The starting design was a 64-residue minibinder whose two helices lay against a helix and a nearby loop of the target, a response regulatory domain-containing protein.

Target sequence: MRNGPALILVVEDNEANQLLASSVLEREGFRVELAGNAQEALEKLSITAPDLILMDVQMPGLDGLTLTRRLKADQKTAAIPIVALTALAMLGDRERTLDAGCAGYIPKPINTRTFATEVRQFLSRV

Starting design: SEEEADERKFEAIMRSVRPQVYLHAPEGAGEGEGEEREEEIEELIEEIRRKARRAIYRLWLARQ

The predicted pose of the binder on its target:
Amino acid sequence: MRNGPALILVVEDNEANQLLASSVLEREGFRVELAGNAQEALEKLSITAPDLILMDVQMPGLDGLTLTRRLKADQKTAAIPIVALTALAMLGDRERTLDAGCAGYIPKPINTRTFATEVRQFLSRV
Amino acid sequence: SEEEADERKFEAIMRSVRPQVYLHAPEGAGEGEGEEREEEIEELIEEIRRKARRAIYRLWLARQ
């Protein structure tokens, strides 16, 4: 049964960003899983299917767009919406995130007052 | 030492978090709502601090 709080997987290698995002989302009733790299993300996805993935696409050592393309090509995960977390005003990154198959983007640094609402809006689109 | 490195990591986390939480805060306490909002912000920061302490402690335990 899929009733209960929505499950969000946050793929982010920076501990401060992980804790900020999870704290904000959990306060608003989401369940949150964290992955610090692509391997951890794939391991968590093999065990559970989140309702949405937040993918940080602009980090040293974590290639979120490559992971996004892989997840969209895999029938088991292709239906999960992936929302990019990207630095504001990075025009090329917006185009690359949409080309990789992301449902959209949320700029970093996150706005702690609106972040959960923005996530909920992406959940309602599909 | 490992303990000193853990404390530097904790401090770096909180140094990164605090400005991000305040980035979209109202500019002041000018109209009464500022005190309540600042309280909400500090509660979020304290929650994050507790999570950070637990995460670092778990890494310390794993190294034992």

Every structure and ranking here came from computation, and no affinity was measured.

On the binder's first helix, Lys9 formed a salt bridge with target Glu15, while Ile13 and Val17 rested on target Ala16. Binder Gln20 hydrogen-bonded to target Asn17 and lay against Leu20 and Pro109. Binder Leu23 and His24 met the target loop at Pro109 and Asn111, respectively.

On the second helix, Leu44 nestled among target Ser23, Val24, Arg27 and Thr112, and Ile48 covered target Leu20 and Ser23. Binder Lys51 paired with target Glu26. Binder Arg37 and Glu47 sat near like charges, target Arg113 and Glu26.

## Design 1: Ile48Thr

Swapping binder Ile48 for threonine sharply reduced predicted binding. Isoleucine had covered target Leu20 and Ser23, and the variant could not be placed reliably. The smaller, more polar threonine may have offered too little packing in this particular background.

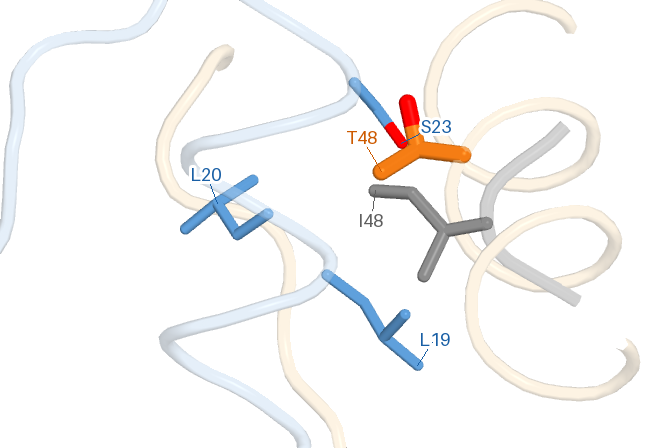
Ile48Thr laid onto the earlier pose, with the old side chain gray, the new one orange, and target Leu19, Leu20 and Ser23 blue. In every panel, a dashed line is a polar contact in that particular model; the description keeps to bonds found in a majority of the models.

## Design 2: Ile13Phe and Glu47Trp

Together, Ile13Phe and Glu47Trp were predicted to be strongly deleterious. Binder Ile13 had rested on target Ala16, and Glu47 had sat near target Glu26. With both aromatic rings present, no dependable pose emerged, and the blame could not be divided between them.

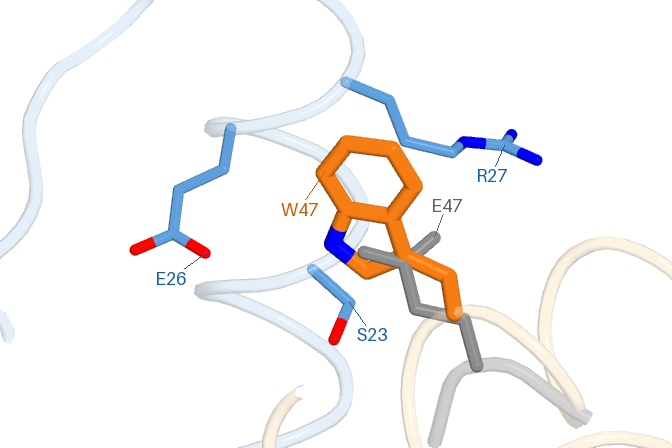
Glu47Trp beside target Ser23, Glu26 and Arg27.

## Design 3: Ile13Tyr

Ile13Tyr alone ranked far lower than the start. Its placement was uncertain, but a large ring may not fit where the binder's isoleucine met target Ala16.

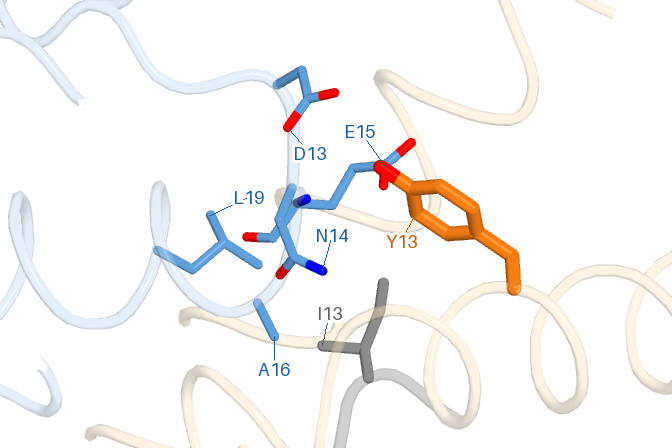
Ile13Tyr laid onto the earlier pose, near target Glu15, Ala16 and Leu19.

## Design 4: Pro26Phe

Computed binding went up with Pro26Phe, making this the best design so far. The binder's proline had grazed target Arg113, whereas phenylalanine made no lasting target contact. Elsewhere, binder Glu40 gained a salt bridge to that arginine. Removing a rigid proline from the end of the first helix may have let its surroundings settle differently.

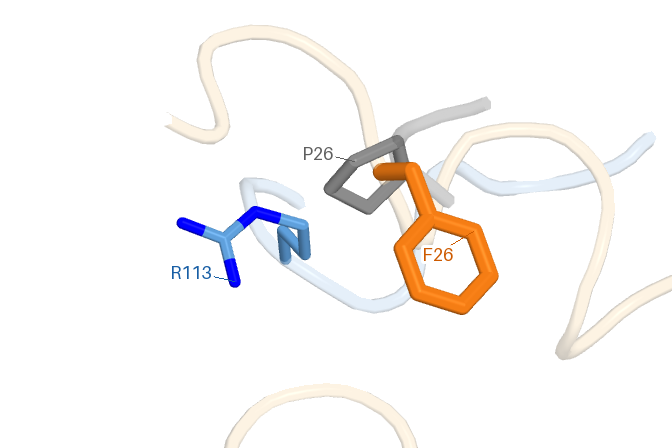
Pro26Phe with target Arg113.

## Design 5: Ile13Arg

Added to the Pro26Phe design, Ile13Arg greatly reduced predicted binding. Binder Ile13 had lain against target Glu15 and Ala16, and the variant had no reliable pose. Although arginine could in principle pair with that glutamate, the site seemed to prefer a compact hydrophobic residue.

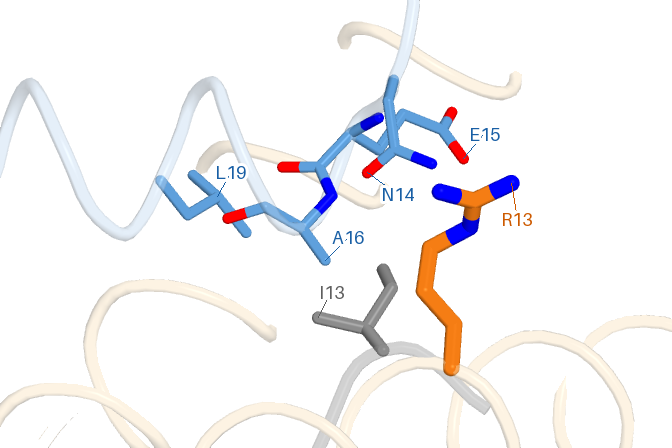
Ile13Arg laid onto the earlier pose, near target Glu15, Ala16 and Leu19.

## Design 6: Leu59Ala

Leu59Ala was predicted to be beneficial. Neither residue at this position on the binder's second helix touched the target consistently, so the contacts did not explain the gain. The best design so far now carried Pro26Phe and Leu59Ala.

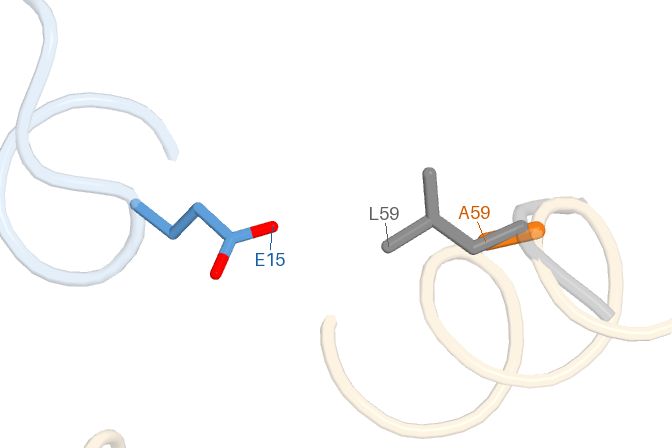
Leu59Ala with target Glu15.

## Design 7: Lys51Arg

Predicted binding was essentially unchanged by Lys51Arg, which was not kept. Arginine preserved the salt bridge to target Glu26 and the contact with Ser23, but leaned on Glu26 instead of Leu19. Binder Glu47 lost a salt bridge to target Arg27 that the best design so far had made.

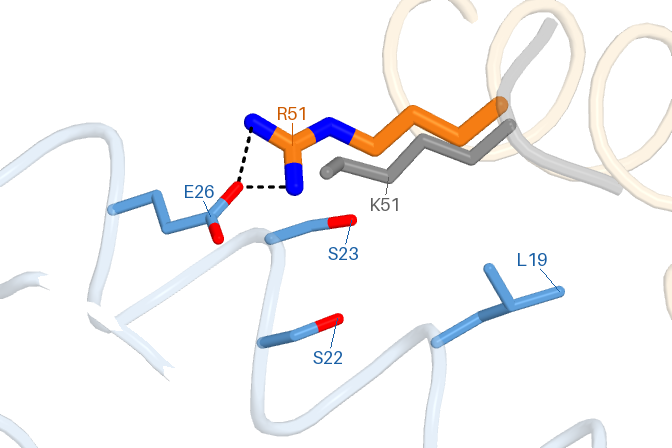
Lys51Arg among target Leu19, Ser22, Ser23 and Glu26.

## Design 8: Leu44Asp

With Leu44Asp, computed binding fell steeply. The binder's leucine had been tucked against target Val24, Arg27 and Thr112, and the variant found no convincing pose. A short, charged side chain probably filled this space poorly and was costly to shield from water.

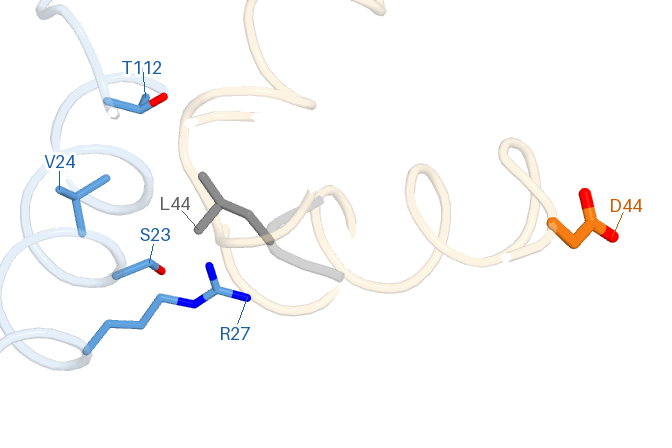
Leu44Asp laid onto the earlier pose, among target Ser23, Val24, Arg27 and Thr112.

## Design 9: His24Ile and Glu27Asp

The pair His24Ile and Glu27Asp ranked far below the best design so far. Binder residue 24 still lay against target Asn111, and residue 27 still only brushed it. The salt bridge from binder Glu40 to target Arg113 disappeared, which may have contributed, though neither swap could be singled out.

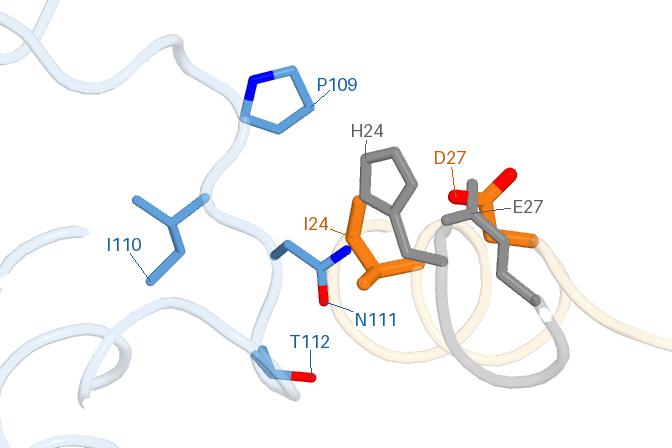
His24Ile and Glu27Asp beside target Pro109, Ile110, Asn111 and Thr112.

## Design 10: Val21Met

Val21Met was predicted to be deleterious. Methionine pressed against target Leu20 and Thr112, which valine had scarcely reached, but binder Leu44 lost its own contact with Thr112. The longer side chain may have crowded a more useful neighbour.

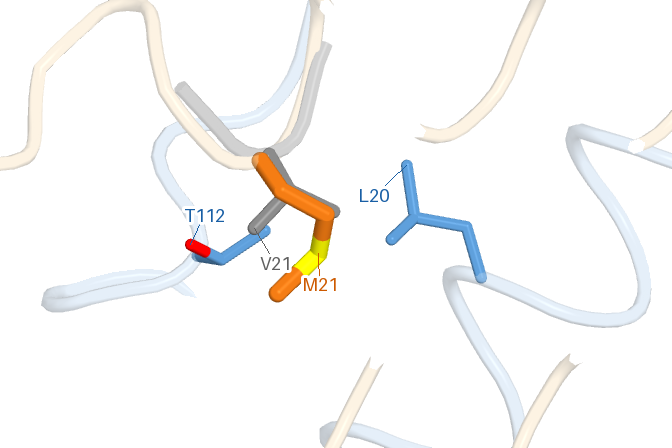
Val21Met with target Leu20 and Thr112.

## Design 11: Gln20Lys and Leu44Gln

Computed binding went down when Gln20Lys was combined with Leu44Gln. Lysine kept the hydrogen bond to target Asn17 and the contact with Leu20, but lost Pro109. Binder Gln44 only skimmed the patch that leucine had filled. Either loss of packing could have been responsible.

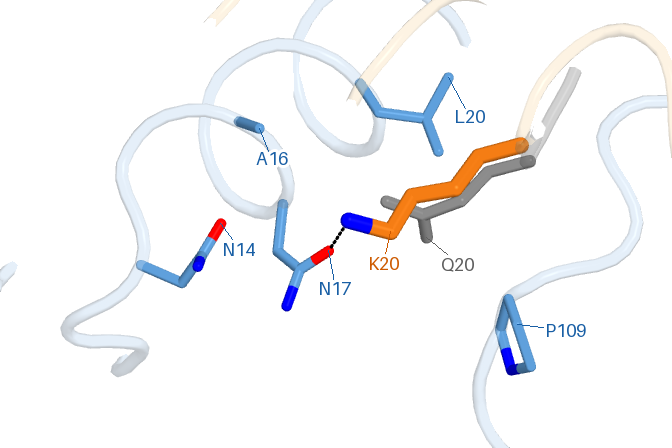
Gln20Lys near target Asn17, Leu20 and Pro109.

## Design 12: Lys9Arg

Lys9Arg was predicted to be neutral and was not carried forward. Arginine maintained the salt bridge to target Glu15, as expected of another long, positive side chain. Elsewhere, binder Glu47 came near the like-charged target Glu26.

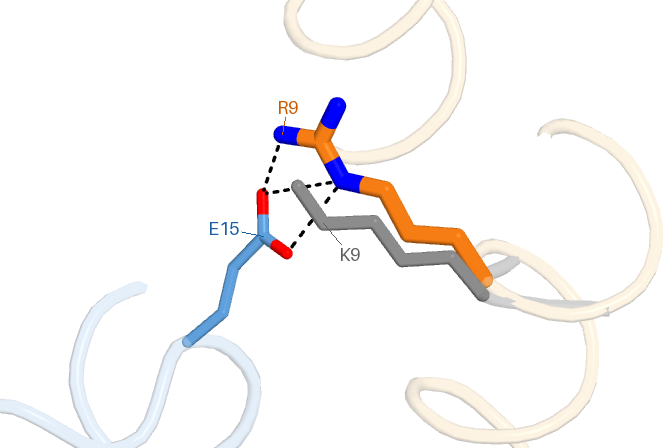
Lys9Arg with target Glu15.

## Design 13: Lys9Glu

The charge reversal Lys9Glu left predicted binding about the same and was not kept. The salt bridge to target Glu15 gave way to neighbouring negative charges, and binder Glu47 again approached target Glu26. The original bridge therefore seemed to contribute little, perhaps because water screened it.

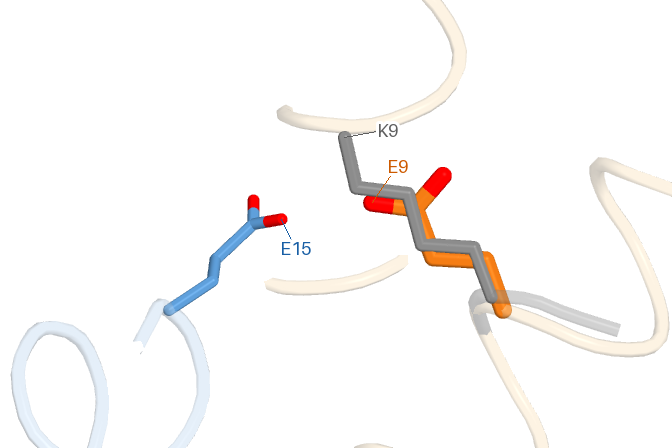
Lys9Glu with target Glu15.

## Design 14: Val17Ala and Glu43Tyr

Val17Ala with Glu43Tyr ranked about level with the best design so far, and neither was retained. Alanine hardly reached target Ala16, while tyrosine made fuller contact with target Arg27. Binder Gln20 shifted its packing from target Leu20 to Asn17, binder His24 moved from target Asn111 to Leu20 and Pro109, and binder Arg37's charge no longer lay close to target Arg113. Gains and losses may have cancelled.

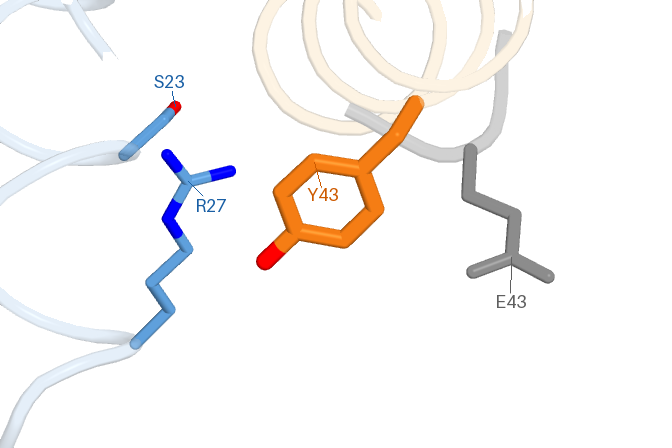
Glu43Tyr beside target Ser23 and Arg27.

## Design 15: Gln20Met and Leu44Asp

Predicted binding was greatly reduced by Gln20Met with Leu44Asp. Methionine touched target Ala16, Leu20 and Pro109 but lacked the hydrogen bond to Asn17. Aspartate traded leucine's packing for a salt bridge to target Arg27. Binder Ile48 also lost target Ser23, while binder Lys51 gained target Ser22. Leu44Asp had ranked far lower alone, so methionine's effect remained unclear.

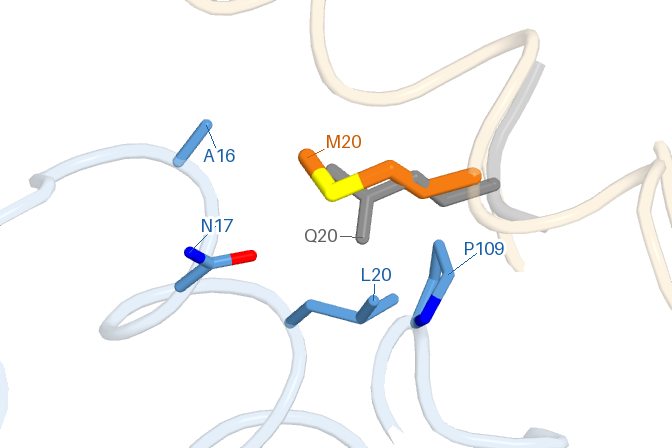
Gln20Met among target Ala16, Asn17, Leu20 and Pro109.

## Design 16: Lys51Ser

Computed binding held steady with Lys51Ser, which was not adopted. Serine lost the salt bridge to target Glu26 and only brushed Leu19 and Ser23, suggesting that this lysine's contacts were dispensable.

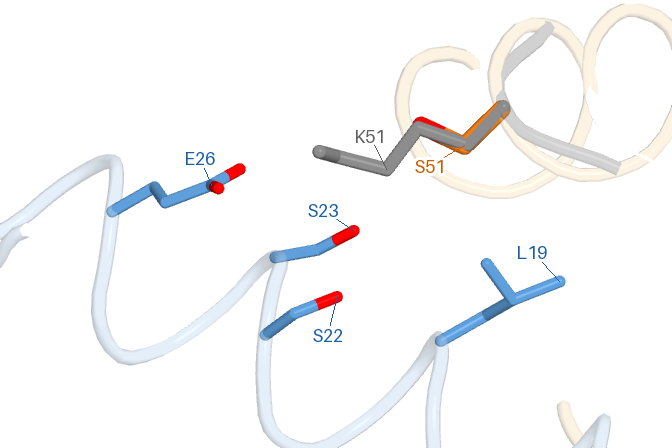
Lys51Ser among target Leu19, Ser22, Ser23 and Glu26.

## Design 17: Glu27Pro and Lys51Arg

The design combining Glu27Pro and Lys51Arg ranked lower. Proline, in the binder's loop, lay against target Arg113, where glutamate had grazed Asn111. Binder Arg51 kept the bridge to target Glu26, but binder Glu40 and Glu47 lost theirs to target Arg113 and Arg27. Since Lys51Arg alone had been neutral, the proline or the combination was the likely cause.

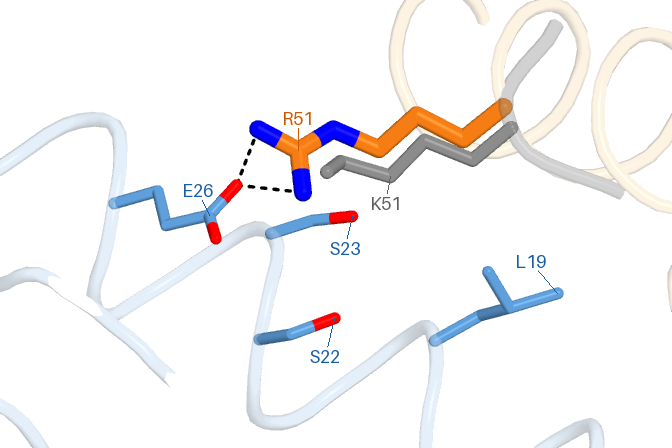
Lys51Arg near target Leu19, Ser22, Ser23 and Glu26.

## Design 18: His24Asn

His24Asn made no clear difference to predicted binding and was left out. Asparagine rested on target Asn111 as histidine had, and binder Glu27 gained a hydrogen bond to the same residue. A smaller polar side chain appeared sufficient here.

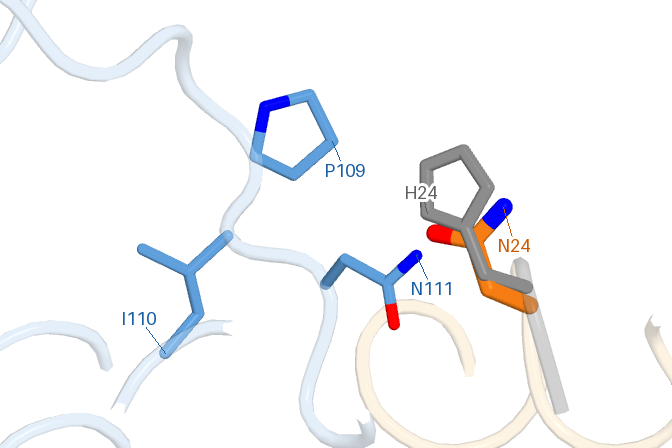
His24Asn beside target Pro109, Ile110 and Asn111.

## Design 19: Gly34Glu and Ile48Thr

Gly34Glu together with Ile48Thr improved predicted binding, and both were kept. Where isoleucine had covered target Leu20 and Ser23, threonine lay against Leu19 and hydrogen-bonded to Ser23. Binder Val21 and Leu44 closed in on target Leu20. Binder Leu23 lost target Pro109, and binder Glu47 exchanged its bridge to target Arg27 for proximity to Glu26.

Binder Glu34 made no persistent target contact, though replacing a flexible glycine may have steadied the second helix. Ile48Thr alone had ranked far below the start, so its effect apparently depended on Gly34Glu, the earlier swaps, or both.

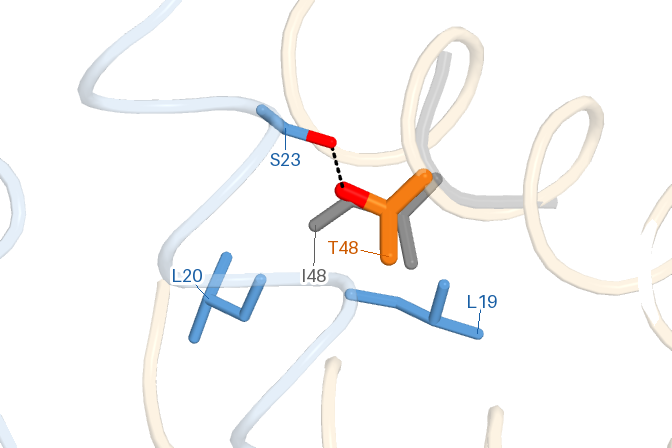
Ile48Thr with target Leu19, Leu20 and Ser23.

## The final design

Design 19, carrying Pro26Phe, Gly34Glu, Ile48Thr and Leu59Ala, was the best overall. It ranked far higher than the start, and its interface was predicted with confidence.

Final sequence: SEEEADERKFEAIMRSVRPQVYLHAFEGAGEGEEEEREEEIEELIEETRRKARRAIYRAWLARQ

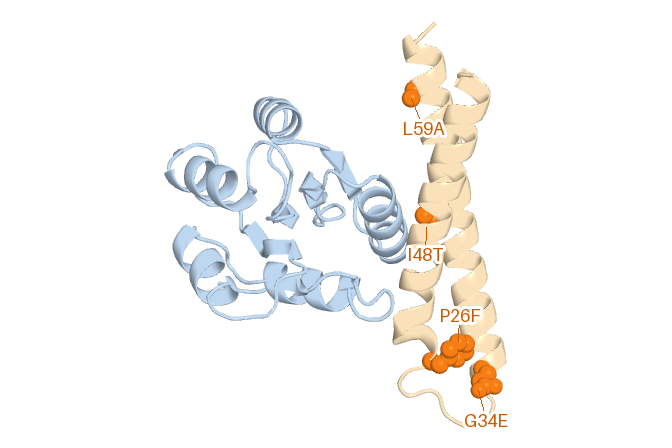
The final complex, with the target pale blue, the binder pale orange, and side chains that differ from the start as orange spheres.

## What this target wants

The predictions favored aliphatic side chains at two binder positions: Ile13 against target Glu15 and Ala16, and Leu44 against target Leu20, Ser23, Val24, Arg27 and Thr112. Binder Gln20 supplied a hydrogen bond to target Asn17, though it was never varied alone. At binder position 48, threonine's hydrogen bond to target Ser23 appeared in the final background, where neighbours covered target Leu20.

Binder positions 9 and 51 tolerated losing their salt bridges, and position 24 accepted asparagine. The bridge from binder Glu40 to target Arg113 tracked with higher rankings, although it was not tested directly. Binder Phe26 and Ala59 were favored without lasting target contacts.

The predictions argued against aromatic or long charged residues at binder position 13, aspartate and possibly other polar residues at 44, methionine at 21, and changes around the binder's loop that cost Glu40 its salt bridge.